The target is the putative bacterial mRNA interferase YoeB: MEIVFLPKANDDLDFWKKSGNSIVQKKIHSLLLAISDSPFEGIGKPEPLKYNLTGKWSRRINSEHRIIYAVSEIEQIIKIYSLRGHYN

The starting binder is a nanobody, numbered sequentially along its chain: EVQVVESGGGLVQPGGSLRLSCAASGFTLSSNNAAIGWYRQAPGNQHERVAIIYPFDIPQYPDSVKGRFTISRDNAKNTGYLQMNSLKSEDTAVYYCAAGRSNEPSFKYWGQGTQVTVSS

A model of the two together, with the target as the first chain:
């Protein structure tokens, strides 16, 4: 299944790359691998989101940050919306 | 002008190794948007993706090569690599490098291909 990083997600990747925070960078790497392998299960407490985020999923980076993504099984694409901040 | 050029193909015995290179120009591989893929085509078959490396160096492989092939990139040289180990006769194909932006579902830039032949 192909991964697509939407514009905010690309900005967040650049932020983390420049941040020098190796702990968060390693966690993001592990979470993206897990999403790529099994988008609905694995590490980071995968959770379907509700309300204005219905159809999207989250994985926990830490207490402050999440990865927000959606899966299109028809298109065989995983869209990464955000890798920084908390939904709500 | 964007170009990608493959190299490193050749003849190798089963169980052997090869390293393919994909030199990019007019396109910066260190961009947080950049992705590189390796594809192969044997006679009579359609193209098969054998590796892709996404931003943040996230690799993805099909089961047929997982554990044997490793994709990487060297941003200083603007070059992607495919390390192929434990090669089998069924790996014989023309190998193509493809590059593009990771926010698009298909690659825009394709090389001309390099032949890999695995035979006794």
């Amino acid at each position: 299944m192909e991964i697509v990083f939407l514009p905010k997600a690309n900005d967040d990747l650049d932020f983390w790359k420049k941040s020098g925070n190796s702990i968060v960078q390693k966690k993001i790497h592990s979470l993206l691998l897990a999403i790529s392998d099994s988008p609905f299960e694995g590490i980071g407490k995968p959770e379907p989101l509700k309300y204005n985020l219905t159809g999207k999923w989250s994985r926990r980076i830490n207490s402050e940050h999440r990865i927000i993504y959606a899966v299109s099984e028809i298109e065989q694409i995983i869209k990464i919306y955000s890798l920084r901040g908390h939904y709500n | 002008e964007v170009q990608v050029v493959e190299s490193g193909g050749g003849l190798v015995q089963p169980g052997g190794s090869l390293r393919l290179s994909c030199a990019a120009s007019g396109f910066t591989l260190s961009s947080n948007n950049a992705a590189i893929g390796w594809y192969r085509q044997a006679p009579g078959n359609q193209h098969e993706r054998v590796a892709i490396i996404y931003p943040f160096d996230i690799p993805q492989y099909p089961d047929s090569v997982k554990g044997r092939f490793t994709i990487s990139r060297d941003n200083a040289k603007n070059t992607g690599y495919l390390q192929m180990n434990s090669l089998k006769s069924e790996d014989t194909a023309v190998y193509y490098c493809a590059a593009g932006r990771s926010n698009e579902p298909s690659f825009k830039y394709w090389g001309q291909g390099t032949q890999v032949t695995v035979s006794s």

The site spans the target's N-terminal strand, around Glu2 to Phe5, and a helical surface that includes Asn10, Leu13, His29 and Leu33. The starting nanobody meets it mainly through CDR2. All structures and binding effects described here are computed, with none measured in a laboratory. Each step alters the best design so far, called the template, and is compared with it.

Does the nanobody bind better with Asn32→Ser? No, it is predicted to bind about the same. In CDR1, Asn32 only grazes the target's Asn10 and Asp14, whereas serine rests against Asp14 and hydrogen-bonds to it. The new bond may merely replace one with water, and the template keeps its asparagine.

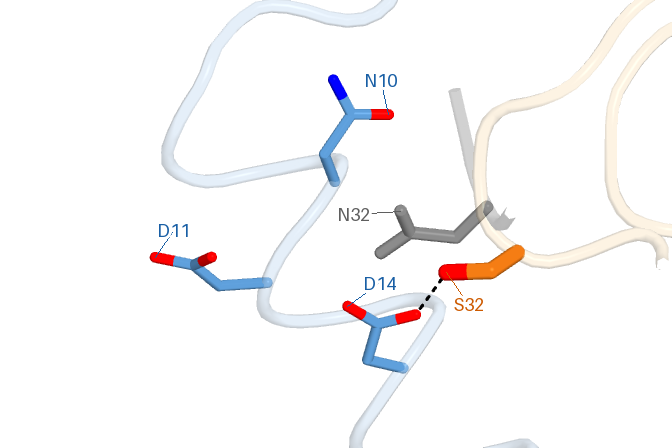
Asn32→Ser is shown with the old side chain gray, the new one orange, and target residues Asn10, Asp11 and Asp14 blue. Each close-up shows one of several predicted models, with close polar atoms joined by dashes; the text counts only contacts that most of the models share.

Does Pro55→Gln improve, impair or maintain binding? It is predicted to impair it. Pro55 in CDR2 lies against the target's Phe5, and the variant cannot be placed reliably on the target. Proline plausibly supplies both a nonpolar surface and a stiff loop, which flexible, polar glutamine would not.

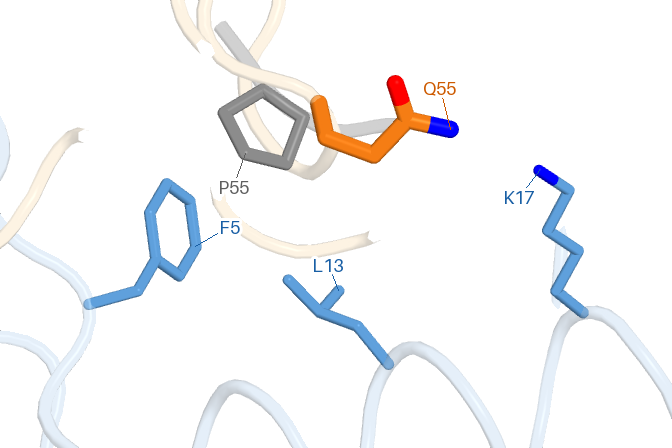
Pro55→Gln is overlaid on the template's pose near target residues Phe5, Leu13 and Lys17.

In which direction does Ser106→Thr shift affinity? Downward, by prediction. Ser106 in CDR3 makes only marginal contact with the target's Glu2, and the variant's position is uncertain. So slight a contact does not explain the loss.

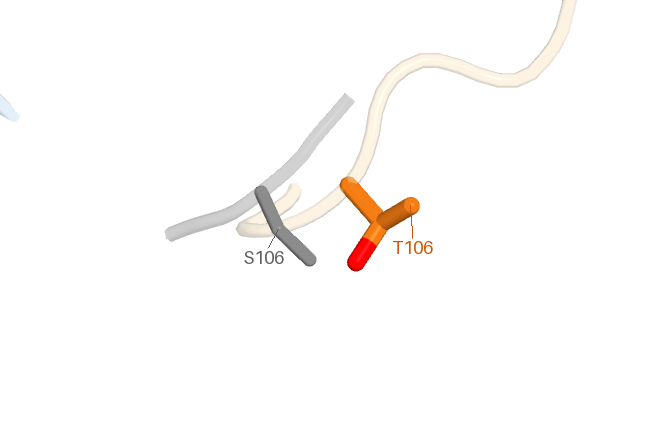
Ser106→Thr is shown with no target residue near enough to draw.

Is Asp57→His likely to harm binding? Yes, harm is expected. Asp57 in CDR2 just brushes the target's His29, and with histidine no dependable arrangement emerges. Aspartate may help shape the loop, though the contacts leave the cause open.

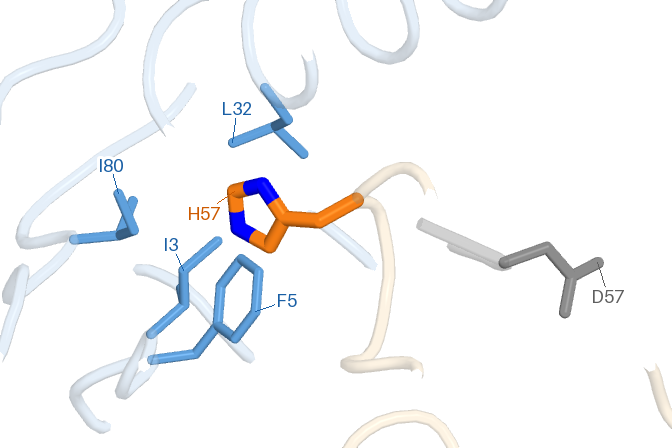
Asp57→His is overlaid on the template's pose near target residues Ile3, Phe5, Leu32 and Ile80.

Would the Gly100→Arg variant bind more weakly than the template, or more strongly? Far more strongly, as modelled. Gly100 in CDR3 has no lasting contact, while arginine hydrogen-bonds to the backbone of the target's Ile3. The binder's Ile52 also settles against target Glu2. The long side chain appears to span a gap to the strand, and Arg100 joins the template.

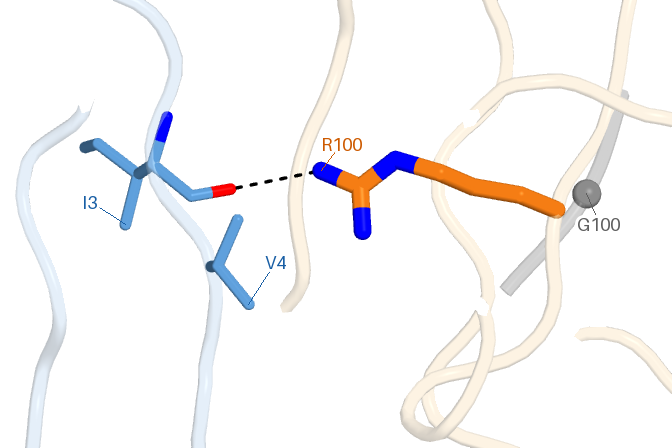
Gly100→Arg is shown beside target residues Ile3 and Val4.

Does Gln60→His favour binding or disfavour it? It is predicted to disfavour it. Gln60 in CDR2 hydrogen-bonds to the target's Met1 backbone and to Ser36. Histidine instead leans on target Leu33, and the nanobody shifts. New packing forms on the target's Asp14, Phe5 and Leu32, but binder Ser30 and Asn33 lose hydrogen bonds to target Lys17, and binder Arg49 loses its salt bridge with target Glu2. The packing apparently cannot repay those polar links.

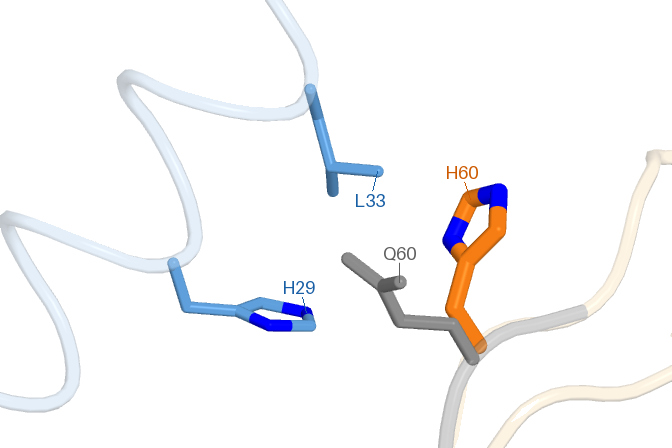
Gln60→His is shown near target residues His29 and Leu33, with the template overlaid on the new pose.

Does the nanobody bind better with Gln60→Tyr? No, computed binding is worse. Tyrosine likewise trades glutamine's hydrogen bonds for contact with target Leu33 and displaces the binder. Binder Asn32 gains a hydrogen bond to target Asp14, among other new contacts, but Ser30 and Asn33 again release the target's Lys17. A ring seems unable to stand in for the flexible amide.

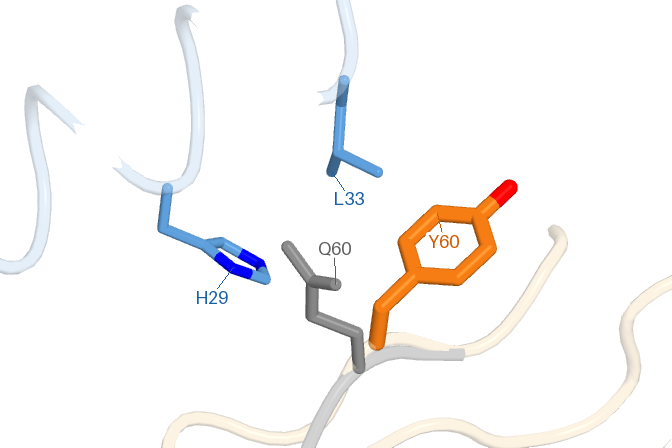
Gln60→Tyr is shown near target residues His29 and Leu33, with the template overlaid on the new pose.

Does Tyr54→His + Phe56→Trp improve, impair or maintain binding? It is expected to impair it severely. In CDR2, Tyr54 covers the target's Glu2 and Ile3 and hydrogen-bonds to the Ile3 backbone, while Phe56 nestles among target Leu13, Lys17, Gln25 and Ile28. The variant finds no convincing fit. Histidine may be too short or tryptophan too bulky, but their effects cannot be separated.

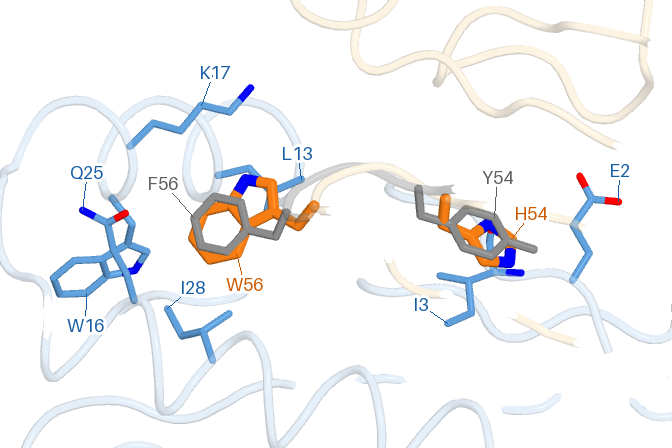
Tyr54→His + Phe56→Trp is shown among target residues including Glu2, Ile3, Leu13, Trp16 and Ile28.

Which way does Arg100→Asn move affinity? Predicted affinity drops steeply. Arginine reaches the backbone of target Ile3, whereas the asparagine variant has no well-defined placement. Asparagine can also donate hydrogen bonds, but probably lacks the reach.

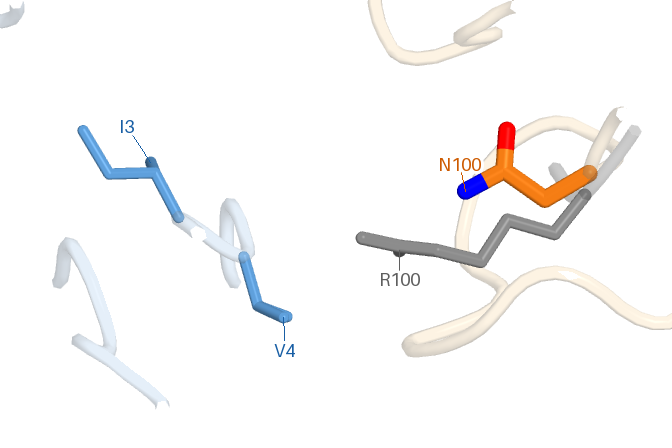
Arg100→Asn is shown beside target residues Ile3 and Val4.

Is Gln60→Asn likely to be harmful? Yes, modelled binding weakens. The shorter amide keeps the bond to the target's Met1 backbone but misses Ser36. Binder Tyr39 gains a hydrogen bond to target Glu2 and binder Pro59 meets target Leu33, yet the salt bridge from binder Arg49 disappears. Glutamine's length seems to matter along with its chemistry.

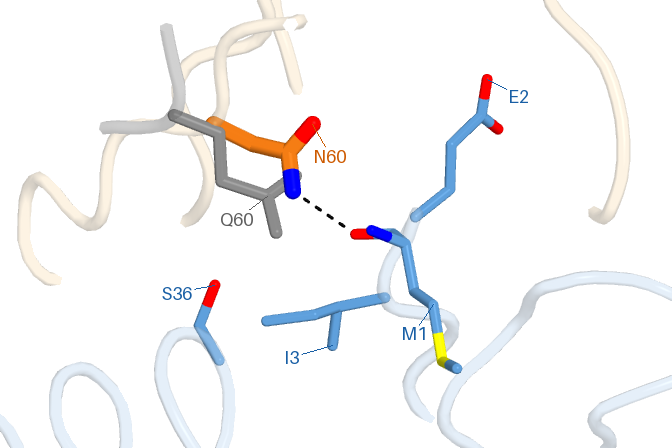
Gln60→Asn is shown with target residues Met1, Glu2, Ile3 and Ser36.

Would Tyr54→Thr make binding weaker or stronger? Much weaker, by prediction. Tyrosine both packs against the target strand and bonds to its backbone, and with threonine the nanobody cannot be positioned with confidence. Threonine retains a hydroxyl, so the ring's surface and reach are probably what it lacks.

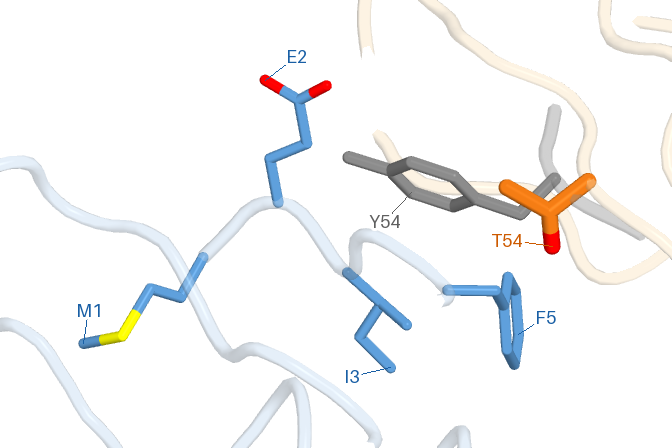
Tyr54→Thr is shown with target residues Met1, Glu2, Ile3 and Phe5.

Does Ile58→Val favour binding or disfavour it? It is computed to favour it greatly. Both side chains at this CDR2 position touch the target's His29, Leu32 and Leu33. Elsewhere, framework Tyr39 gains a hydrogen bond to target Glu2, while binder Gln60 loses its bond to target Ser36. The smaller residue may seat more comfortably against the helix, though the contacts do not explain so large a gain. Val58 is carried forward alongside Arg100.

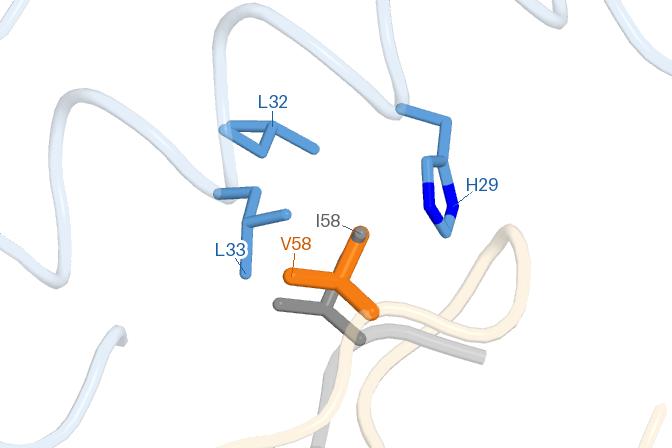
Ile58→Val is shown against target residues His29, Leu32 and Leu33.

Does the nanobody bind better with Ser30→Glu + Phe56→Tyr? No, it is predicted to bind far worse. Ser30 in CDR1 bonds through its backbone to target Lys17. Phe56 sits among the target's Leu13, Trp16, Lys17, Gln25 and Ile28, its backbone bonded to His29. The variant yields no trustworthy structure for the complex. Burying a hydroxyl in this largely nonpolar pocket could be costly, but the glutamate may also be responsible.

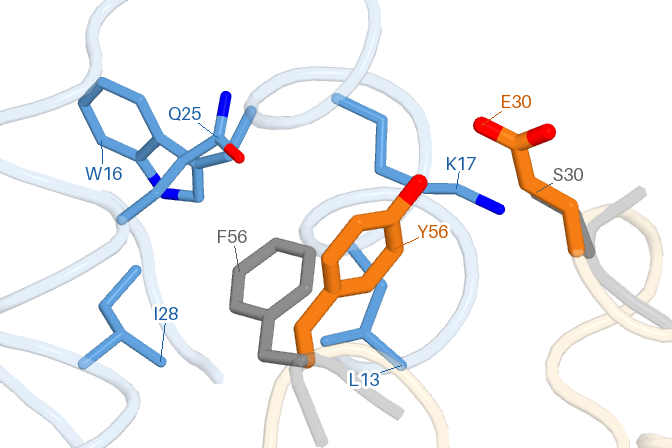
Ser30→Glu + Phe56→Tyr is overlaid on the template's pose near target residues Leu13, Trp16, Lys17, Gln25 and Ile28.

Does Ser102→Ile improve, impair or maintain binding? It is expected to impair it. Either residue at this CDR3 position lies against target Phe5 and pairs with it backbone to backbone, but only serine hydrogen-bonds to target Asn10. Binder Tyr54 also loses its packing against target Glu2. The small hydroxyl appears more useful here than added nonpolar bulk.

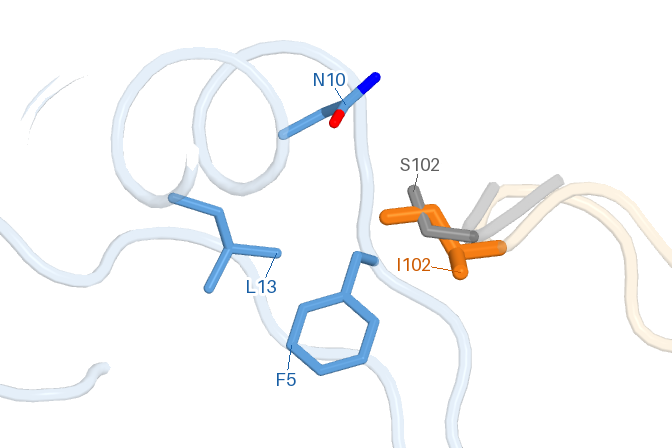
Ser102→Ile is shown with target residues Phe5, Asn10 and Leu13.

In which direction does Arg100→Ile shift affinity? Sharply downward, as computed. In this template, arginine forms a salt bridge with target Glu2 as well as its bond to the Ile3 backbone. Isoleucine merely rests against Glu2. Together with glycine and asparagine, it suggests that this position needs length and a positively charged, hydrogen-bonding tip.

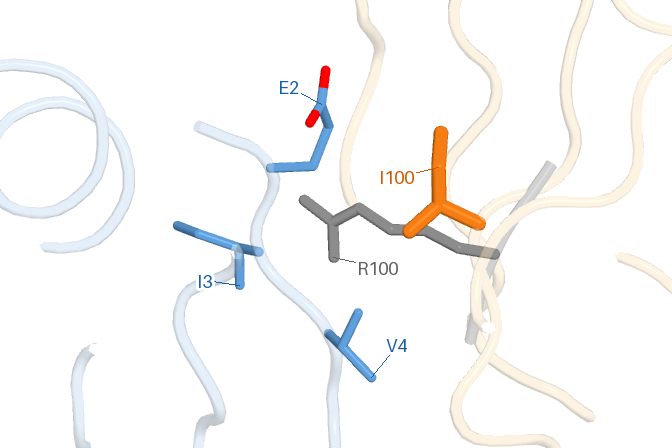
Arg100→Ile is shown near target residues Glu2, Ile3 and Val4, with the template overlaid on the new pose.

Is Gln60→Tyr likely to harm binding now that Val58 is present? Yes, the predicted harm is large. Glutamine's bond to the target's Met1 backbone gives way to glancing contact with Met1 and Ser36. Binder Arg49 gains packing against target Glu2, apparently too little to compensate.

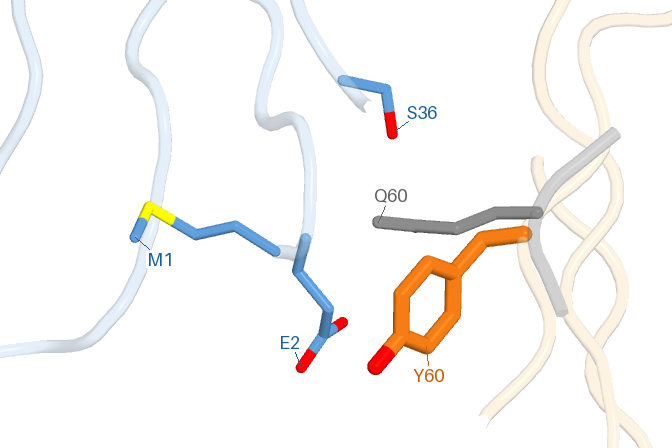
Gln60→Tyr is shown with target residues Met1, Glu2 and Ser36.

Would the Asn103→Thr + Phe107→His variant bind more weakly or more strongly? More strongly, by prediction. In CDR3, Asn103 skims the target's Val4 and Phe5, and Phe107 hardly reaches its Glu2. Threonine now sits against target Asn10, histidine hydrogen-bonds to Glu2, and framework Arg49 adds packing on that same glutamate. Either substitution could account for the gain, and both are kept.

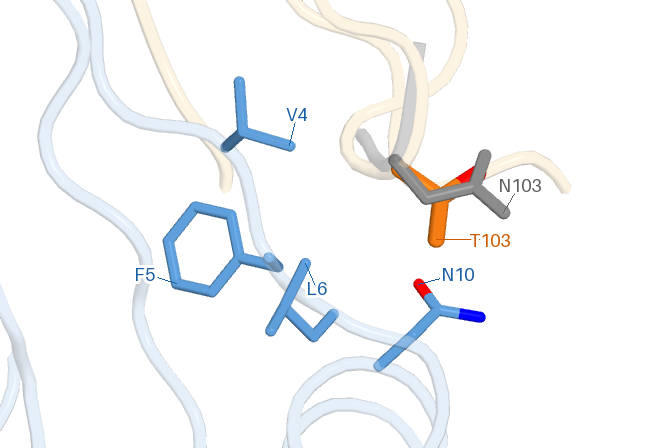
Asn103→Thr is shown with target residues Val4, Phe5, Leu6 and Asn10.

The best design overall carries Ile58→Val + Gly100→Arg + Asn103→Thr + Phe107→His. Its interface is modelled with confidence, and it is predicted to bind far better than the start.

Its sequence is: EVQVVESGGGLVQPGGSLRLSCAASGFTLSSNNAAIGWYRQAPGNQHERVAIIYPFDVPQYPDSVKGRFTISRDNAKNTGYLQMNSLKSEDTAVYYCAARRSTEPSHKYWGQGTQVTVSS

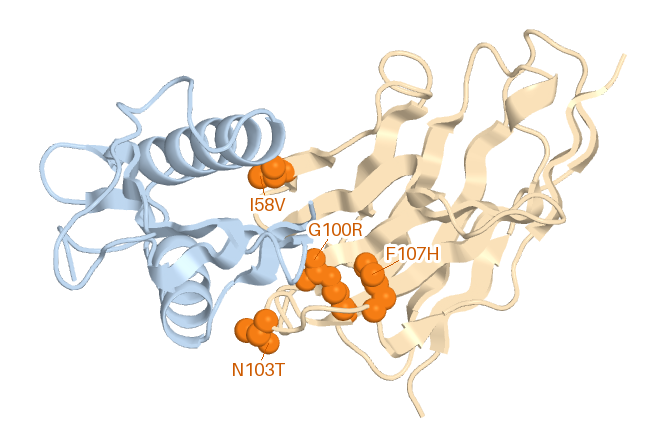
The final complex is shown with the target pale blue, the binder pale orange, and side chains that differ from the start as orange spheres.

The predictions favour a binder that meets the target's N-terminal strand with well-placed polar groups. The target's Glu2 takes salt bridges from binder Arg49 and Arg100 and hydrogen bonds from Tyr39 and His107. The target backbone is held at Met1 by binder Gln60, at Ile3 by Tyr54 and Arg100, and at Phe5 by Ser102, which also bonds to target Asn10.

Toward the helices, they favour nonpolar binder side chains of fitting size: proline at 55, phenylalanine at 56 and compact valine at 58. Binder Ser30 and Asn33 add hydrogen bonds to target Lys17, and binder Thr103 rests on target Asn10. The predictions argue against shorter, uncharged residues at binder position 100, rings or a shorter amide at 60, and giving up Tyr54, Pro55 or Ser102. They also counsel care with Asp57 and Ser106, where the replacements tried fare worse even though the originals scarcely touch the target.